Designing a minibinder against a bacterial DUF4258 domain-containing protein

Target sequence: MRWILGWKWTDHVISQMKERNIQENLIELTLDNPDEIAVGNRERKIYQKKFEDKLLRVIVDGDKIITAYFTKKISKYLSKGESK

Starting binder, 74 residues: SNLSQDEIQDELAALVRLARGAGTASEVIRIAGENMSPDTVRFVRSLARSGQLTSGRELVSLLADIAGEDPENQ

Predicted complex (target, then binder):
Amino acid sequence: MRWILGWKWTDHVISQMKERNIQENLIELTLDNPDEIAVGNRERKIYQKKFEDKLLRVIVDGDKIITAYFTKKISKYLSKGESK
Amino acid sequence: SNLSQDEIQDELAALVRLARGAGTASEVIRIAGENMSPDTVRFVRSLARSGQLTSGRELVSLLADIAGEDPENQ
């Protein structure tokens, strides 16, 4: 487990981000300067930042990164997008 | 690697509904294996490991966050 800029990164999460081709610096940018933070279940937070035509969603529990993924369903998750 | 991330998310939304009553994470994963693509099953196993989750209810709550679903609301 590593601490990078106040966030816990497990070896498993690091491996999963590499497999999904998600650059760690994009996760850091999203955590530092999100477009929006959603509140998840069980006090989880979801940091969200748009990169081109995709939204990066970073799910955290406290200071631990649980997972991250890109989605094209931007309007589903951002309040500035078209509401559905 | 046959499904895009968004296709996996669609399957996760369905899994949240199907596994709502599961008591263990293993039961959630079994339901995924019976109903979803191998890509989605792998994603669910990875999430259970990341969260160190053995409870079905805890895993379903995490899946709901990822899929943008409310595990309790319609």

The target's site combines strand residues, including Asn41, Arg44, Ile59, Ile66, Thr67 and Tyr69, with helical residues such as His12, Gln16, Arg20 and Tyr77. Arg42, Lys72 and Lys73 lie in its loops. The binder meets this surface mainly through helices 1, 3 and 4.

All structures here are predictions, and effects on binding are inferred from their interface scores, with nothing measured. Each step applies mutations to the baseline, the best binder so far.

1. What happens with Leu62Trp and Ile66Trp? The variant is far inferior by the score. In binder helix 4, Leu62 rests against target Arg44 and Ile66, while the binder's own Ile66 lies on target Ile59, Thr67 and Tyr69. With two tryptophans, no reliable complex is predicted. The large rings may overfill this patch, though either could be responsible.

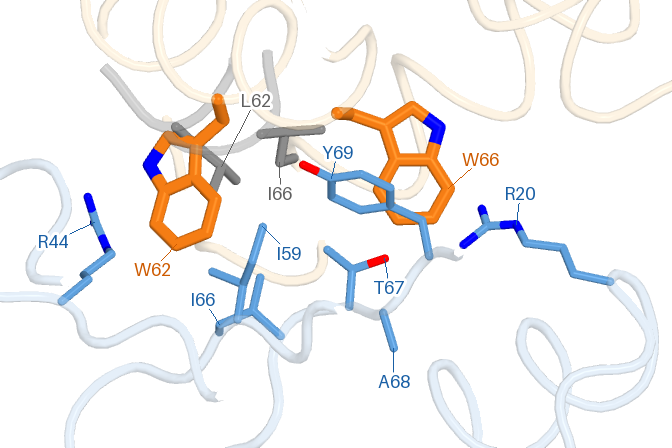
Leu62Trp and Ile66Trp near target Arg44, Ile59, Ile66 and Tyr69, with old side chains gray, new ones orange and target residues blue. Only one of the repeated predictions is pictured each time, with dashes for its possible hydrogen bonds; the text follows the consensus of the predictions, so the two can differ.

2. How do Asp10Ile and Ala67Leu fare? The score is essentially unchanged, so the baseline stays. In helix 1, Ile10 gives up the aspartate's salt bridge to target Lys73. In helix 4, Leu67 only grazes target Lys76 and Tyr77, to which the alanine's backbone was hydrogen bonded. These links appear dispensable, unless something offsets their loss.

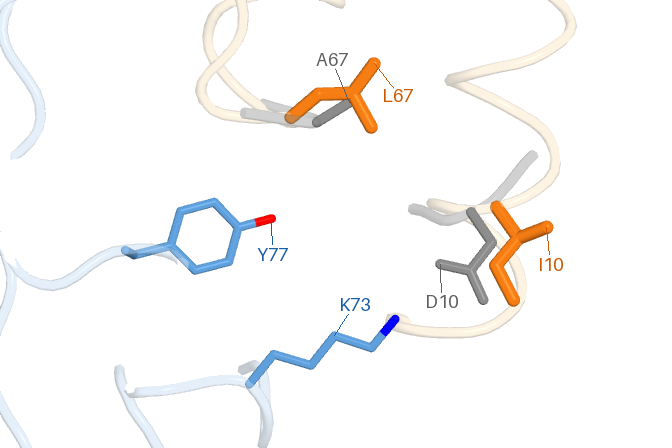
Asp10Ile and Ala67Leu, shown with target Lys73 and Tyr77.

3. What comes of Gln9Met with Gly23Arg? This pair is superior by the score and becomes the baseline. Met9, in helix 1, drops the glutamine's hydrogen bonds to target Tyr69 and Tyr77 but still lies against Tyr69. A nonpolar side chain may suit that aromatic ring. Loop position 23 has no lasting target contact before or after, but an indirect contribution cannot be excluded.

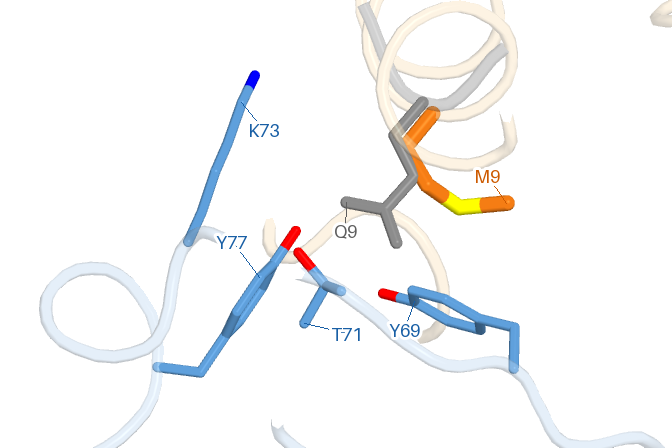
Gln9Met beside target Tyr69, Thr71, Lys73 and Tyr77.

4. Where do Ser46Thr and Asp65Arg lead? They give a far inferior score, and the binder's placement becomes uncertain. Ser46, in helix 3, hydrogen bonds to target His12 and Gln16. Asp65, in helix 4, fits against target Gly40, hydrogen bonds to Asn41 and forms a salt bridge with Arg44. Arginine would set one positive charge against another, a likely problem, although threonine's extra methyl could also interfere.

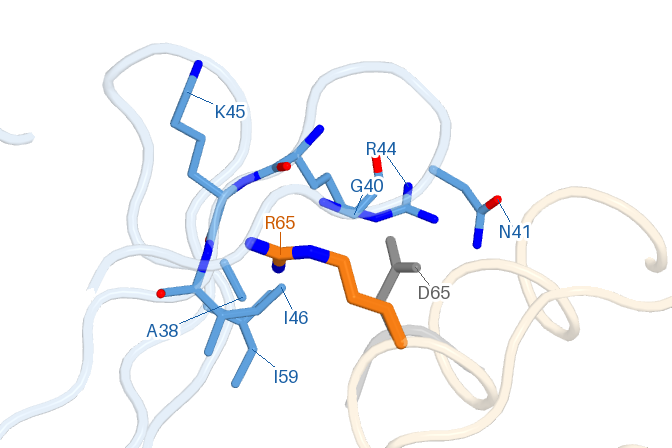
Asp65Arg laid onto the earlier design's pose, near target Gly40, Asn41 and Arg44.

5. What about Gln5Asp and Met9Thr, both in helix 1? By the score they are level with the baseline and are not kept. Both positions stay against target Tyr69, and Asp5 adds a salt bridge to target Arg20 and a hydrogen bond to the Phe70 backbone. The contacts do not explain why these extra bonds bring no net gain.

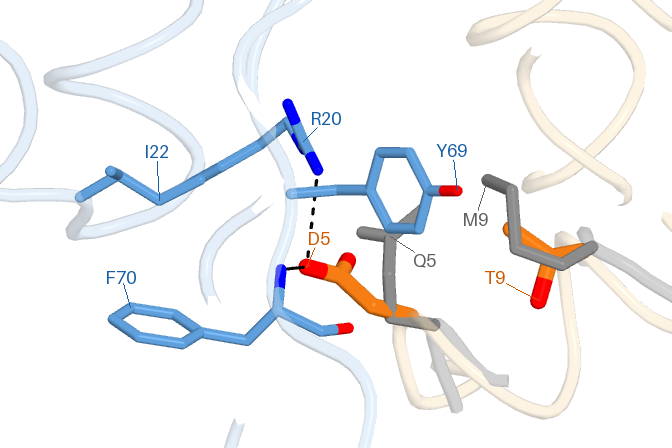
Gln5Asp and Met9Thr, with target Arg20, Tyr69 and Phe70.

6. What is the effect of Arg57Glu and Ala64Leu in helix 4? The score hardly moves, and the baseline stands. Glu57 turns a glancing contact with target Arg42 into a salt bridge, while Leu64, like alanine, only brushes target Asn41. An exposed charge pair competes with water, which may be why it adds so little.

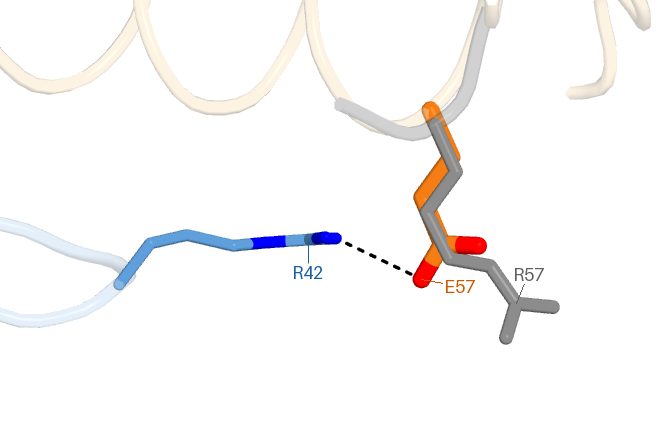
Arg57Glu next to target Arg42.

7. How does the binder respond to Met9Val and Glu58Gly? The result is superior by the score, and both mutations carry forward. Val9 keeps the contact with target Tyr69 using a shorter, branched side chain. In helix 4, Gly58 gives up the glutamate's packing and salt bridge with target Arg42. Binder Ile66 also leaves target Thr67, and binder Ala67 loses its bond to target Tyr77. With contacts lost, the gain has no evident explanation, and neither mutation can claim it alone.

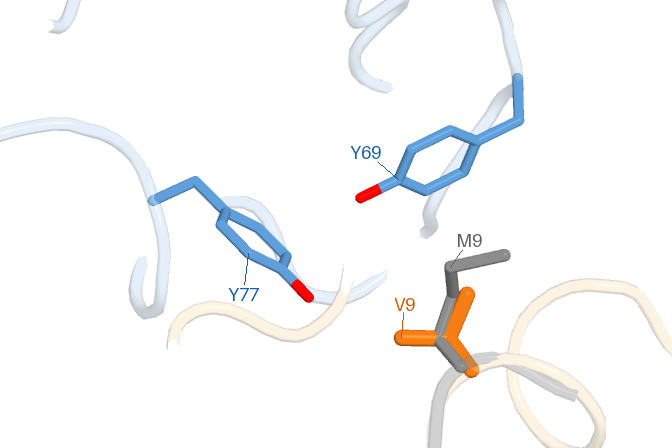
Met9Val with target Tyr69 and Tyr77.

8. What follows from Val9Met and Gly58Asp? The score is inferior, so Val9 and Gly58 remain. Met9 again lies on target Tyr69, and Asp58 restores a salt bridge to target Arg42. The contacts with target Thr67 and Tyr77 return, while binder Pro71 parts from target Asn41. This roughly reverses step 7, again suggesting that the Arg42 bridge is worth little.

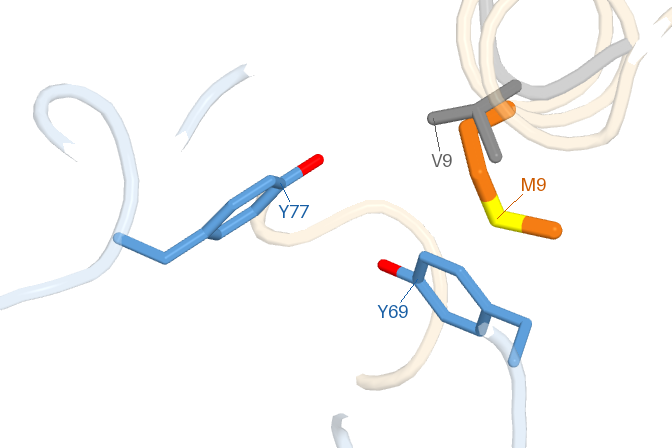
Val9Met with target Tyr69 and Tyr77.

9. And Val9Met paired with Ala67Thr? The score is comparable to the baseline's, and neither is adopted. Met9 still meets target Tyr69, and the backbone hydrogen bond from binder position 67 switches from target Lys76 to Tyr77. Binder Ser61 loses touch with target Asn41. Since methionine is tolerated here, Asp58 may account for the decline in step 8, or Thr67 may be compensating.

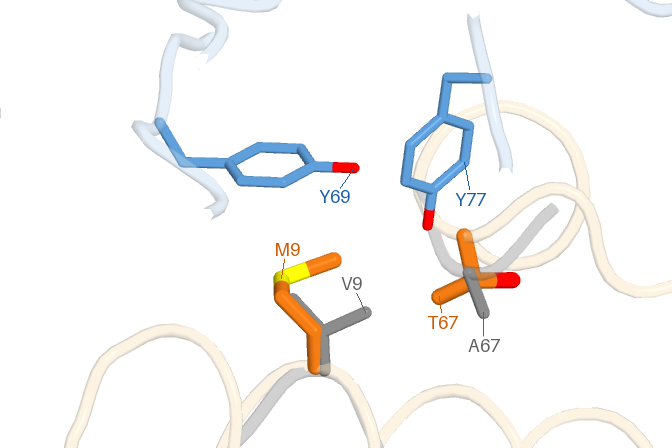
Val9Met and Ala67Thr near target Tyr69 and Tyr77.

10. What do Leu53Phe and Ala67Val do? They leave the score about where it was, and the baseline holds. Binder loop position 53 trades a faint contact with target Arg42 for one with Arg44. The backbone of Val67 bonds to both target Lys76 and Tyr77, and binder Gln5 gains bonds to the backbones of target Arg20 and Phe70. Once more, added hydrogen bonds do not strengthen predicted binding.

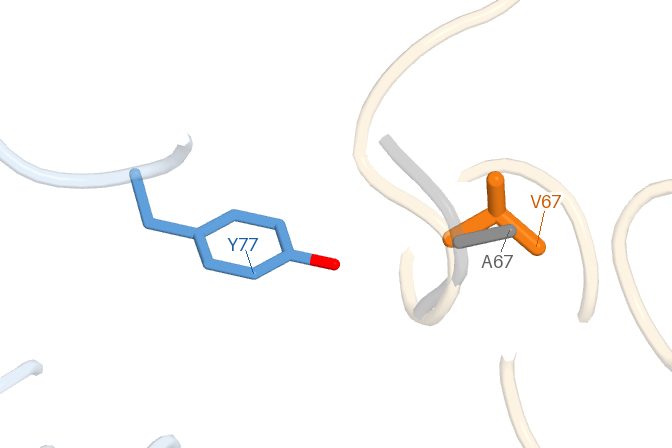
Ala67Val beside target Tyr77.

11. How do Gln5Trp and Gly51Val turn out? By the score, the pair is far inferior. Gln5 sits against target Tyr69, and Gly51, in helix 3, just reaches target Ile66, but the variant has no dependable bound position. Both mutations add bulk. Tryptophan may crowd the area around Tyr69, or valine may distort a backbone that needs glycine.

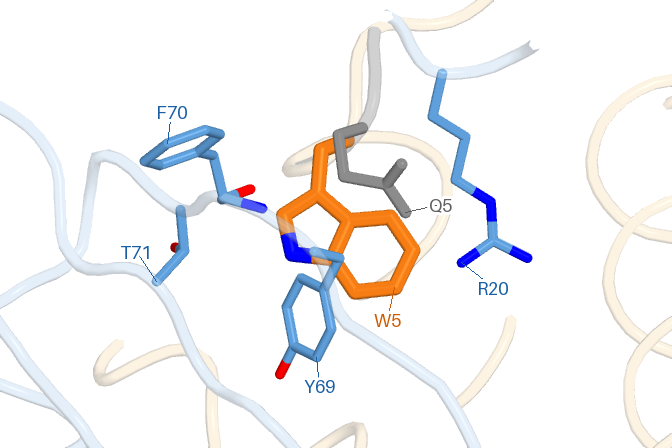
Gln5Trp laid onto the earlier design's pose, among target Arg20, Tyr69 and Phe70.

12. What results from Gly58Trp and Asp65Tyr? A far inferior score results, with no trustworthy model of the complex. Gly58 only skims target Arg42 and Arg44, so tryptophan may lack room there. Tyrosine replaces the compact acid that engages target Asn41 and Arg44 with a large neutral ring. Either could upset the docking of helix 4.

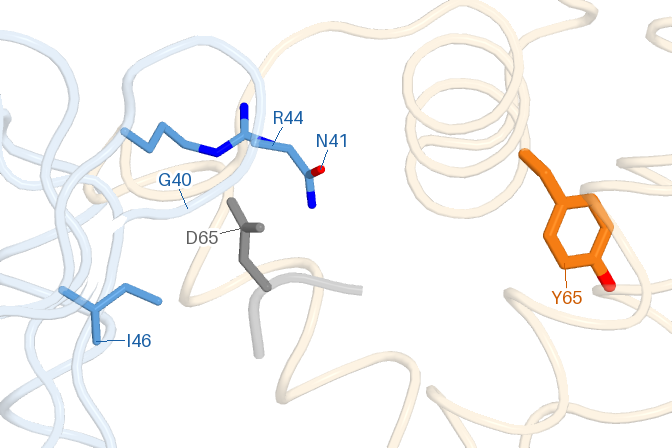
Asp65Tyr laid onto the earlier design's pose, by target Gly40, Asn41, Arg44 and Ile46.

13. How does Ser55Trp with Ser61Asp compare? It is far inferior by the score. Trp55, in a binder loop, leans on target Arg42, which serine scarcely reached. Asp61, in helix 4, keeps its backbone bonds to target Asn41 and Arg44, but swaps serine's side-chain hydrogen bond to Arg44 for a salt bridge to Arg42. Losing that bond may matter, as may the tryptophan's bulk, but the contacts do not account for so large a drop.

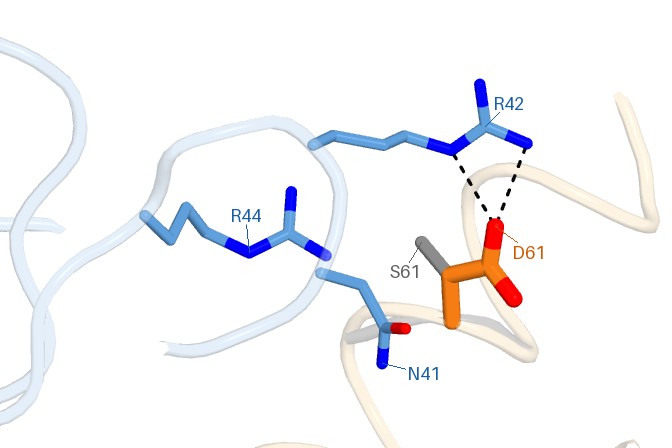
Ser61Asp with target Asn41, Arg42 and Arg44.

14. What changes with Gly56Ala and Pro71Glu? The score stays much the same, and so the baseline is retained. Position 56, in helix 4, makes no stable target contact as either residue. In the binder's last loop, Glu71 loses the proline's contact with target Asn41, which therefore seems peripheral.

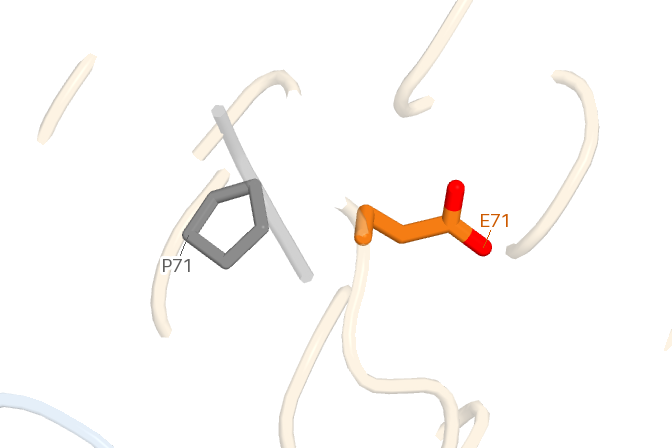
Pro71Glu, with the old binder laid onto the new pose and no target residue close enough to draw.

15. What happens under Ala64Glu and Asp65Gly? The score comes out far inferior. Glu64 makes no persistent contact, where alanine brushed target Asn41. Gly65 loses all of the aspartate's links to target Gly40, Asn41, Arg44 and Arg57, and merely grazes Ile46. Binder Ser61 also lets go of target Asn41, and binder Ser46 loses its bond to target Gln16. The missing Asp65 network is the likeliest cause, although glycine may also loosen the helix.

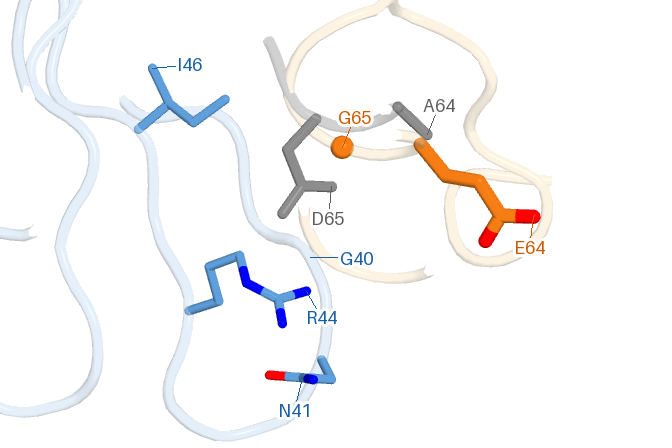
Ala64Glu and Asp65Gly near target Gly40, Asn41, Arg44 and Ile46.

16. How about Leu47Val and Asp65Leu? This variant is far inferior by the score and settles into no convincing pose. Leu47, in helix 3, rests on target Thr67, which the shorter valine might not reach. Leucine at 65 resembles aspartate in shape but cannot form its side-chain bonds to target Asn41 and Arg44. Alongside the arginine, tyrosine and glycine variants, this points to a need for the acid, though each came with a second mutation.

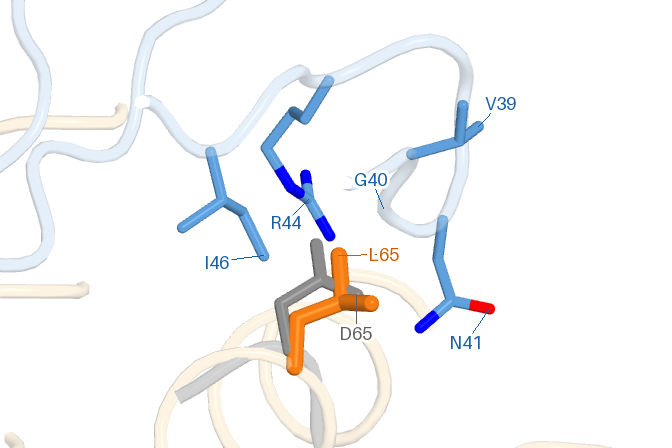
Asp65Leu laid onto the earlier design's pose, facing target Gly40, Asn41 and Arg44.

17. What do Asp6Tyr and Phe43Asp bring? They bring a far inferior score and leave the binding mode unresolved. Asp6, in helix 1, hydrogen bonds to target Thr71 and the Lys72 backbone and lies against Lys73. Phe43, in helix 3, covers target Arg20. Tyrosine may be too large for the first site, while aspartate, though opposite in charge to Arg20, lacks the ring's broad surface.

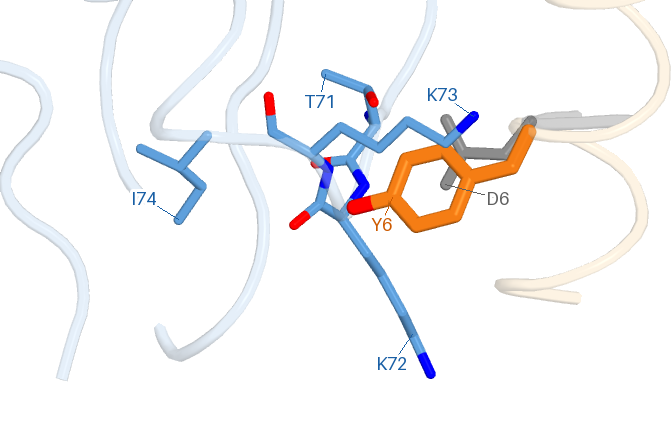
Asp6Tyr laid onto the earlier design's pose, near target Thr71, Lys72 and Lys73.

18. What is the outcome of Gln5Asn and Ala67Thr? The pair proves superior by the score and is kept. Asn5 stays against target Tyr69 and adds a hydrogen bond to the target's Phe70 backbone. Binder Thr67 loses alanine's backbone bond to target Lys76, binder Ser61 leaves target Asn41, and binder Leu62 leaves target Ile66. The shorter amide may fit well here, but similar Phe70 bonds brought no net gain in steps 5 and 10, so the cause remains open.

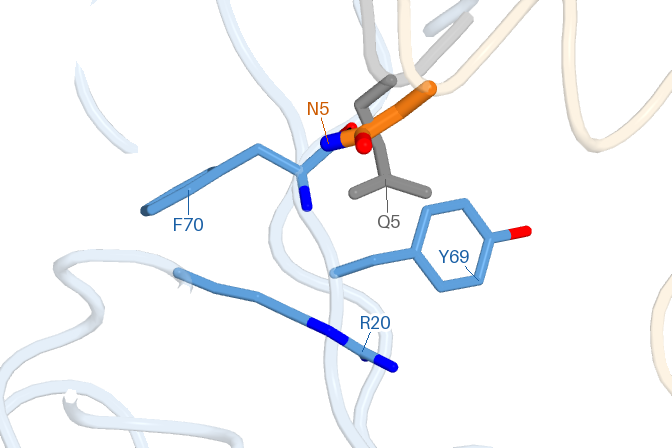
Gln5Asn with target Arg20, Tyr69 and Phe70.

The best design overall comes from step 18 and differs from the start by Gln5Asn, Gln9Val, Gly23Arg, Glu58Gly and Ala67Thr. It is far superior to the start by the score, and its interface is predicted with confidence.

Final binder: SNLSNDEIVDELAALVRLARGARTASEVIRIAGENMSPDTVRFVRSLARSGQLTSGRGLVSLLADITGEDPENQ

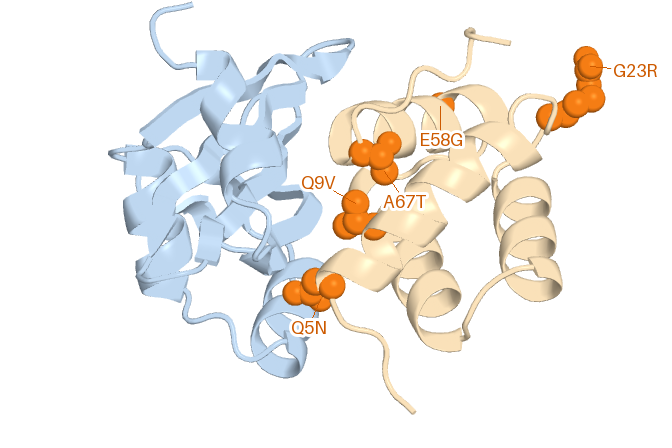
The whole final complex, with the target pale blue, the binder pale orange and side chains that differ from the start as orange spheres.

What does this target want from a binder? The predictions most consistently favor keeping Asp65, a short acid facing target Asn41 and Arg44, with Ser61 nearby as a small hydrogen-bonding partner for Arg44. Around target Tyr69 they favor modest side chains: asparagine at binder position 5, valine at 9 and isoleucine at 66.

The modelled interface also rests on binder Asp6 at target Thr71, Phe43 at target Arg20, Ser46 at target His12 and Gln16, Leu47 at target Thr67, Ser50 at target Ile66 and Leu62 at target Arg44. It seems best to keep the polar members small and the others hydrophobic, though none was tested alone.

The predictions argue against replacing Asp65 or forcing tryptophan or tyrosine into the interface. They also give no reason to chase salt bridges to target Arg42, since the best design has only glycine at binder position 58.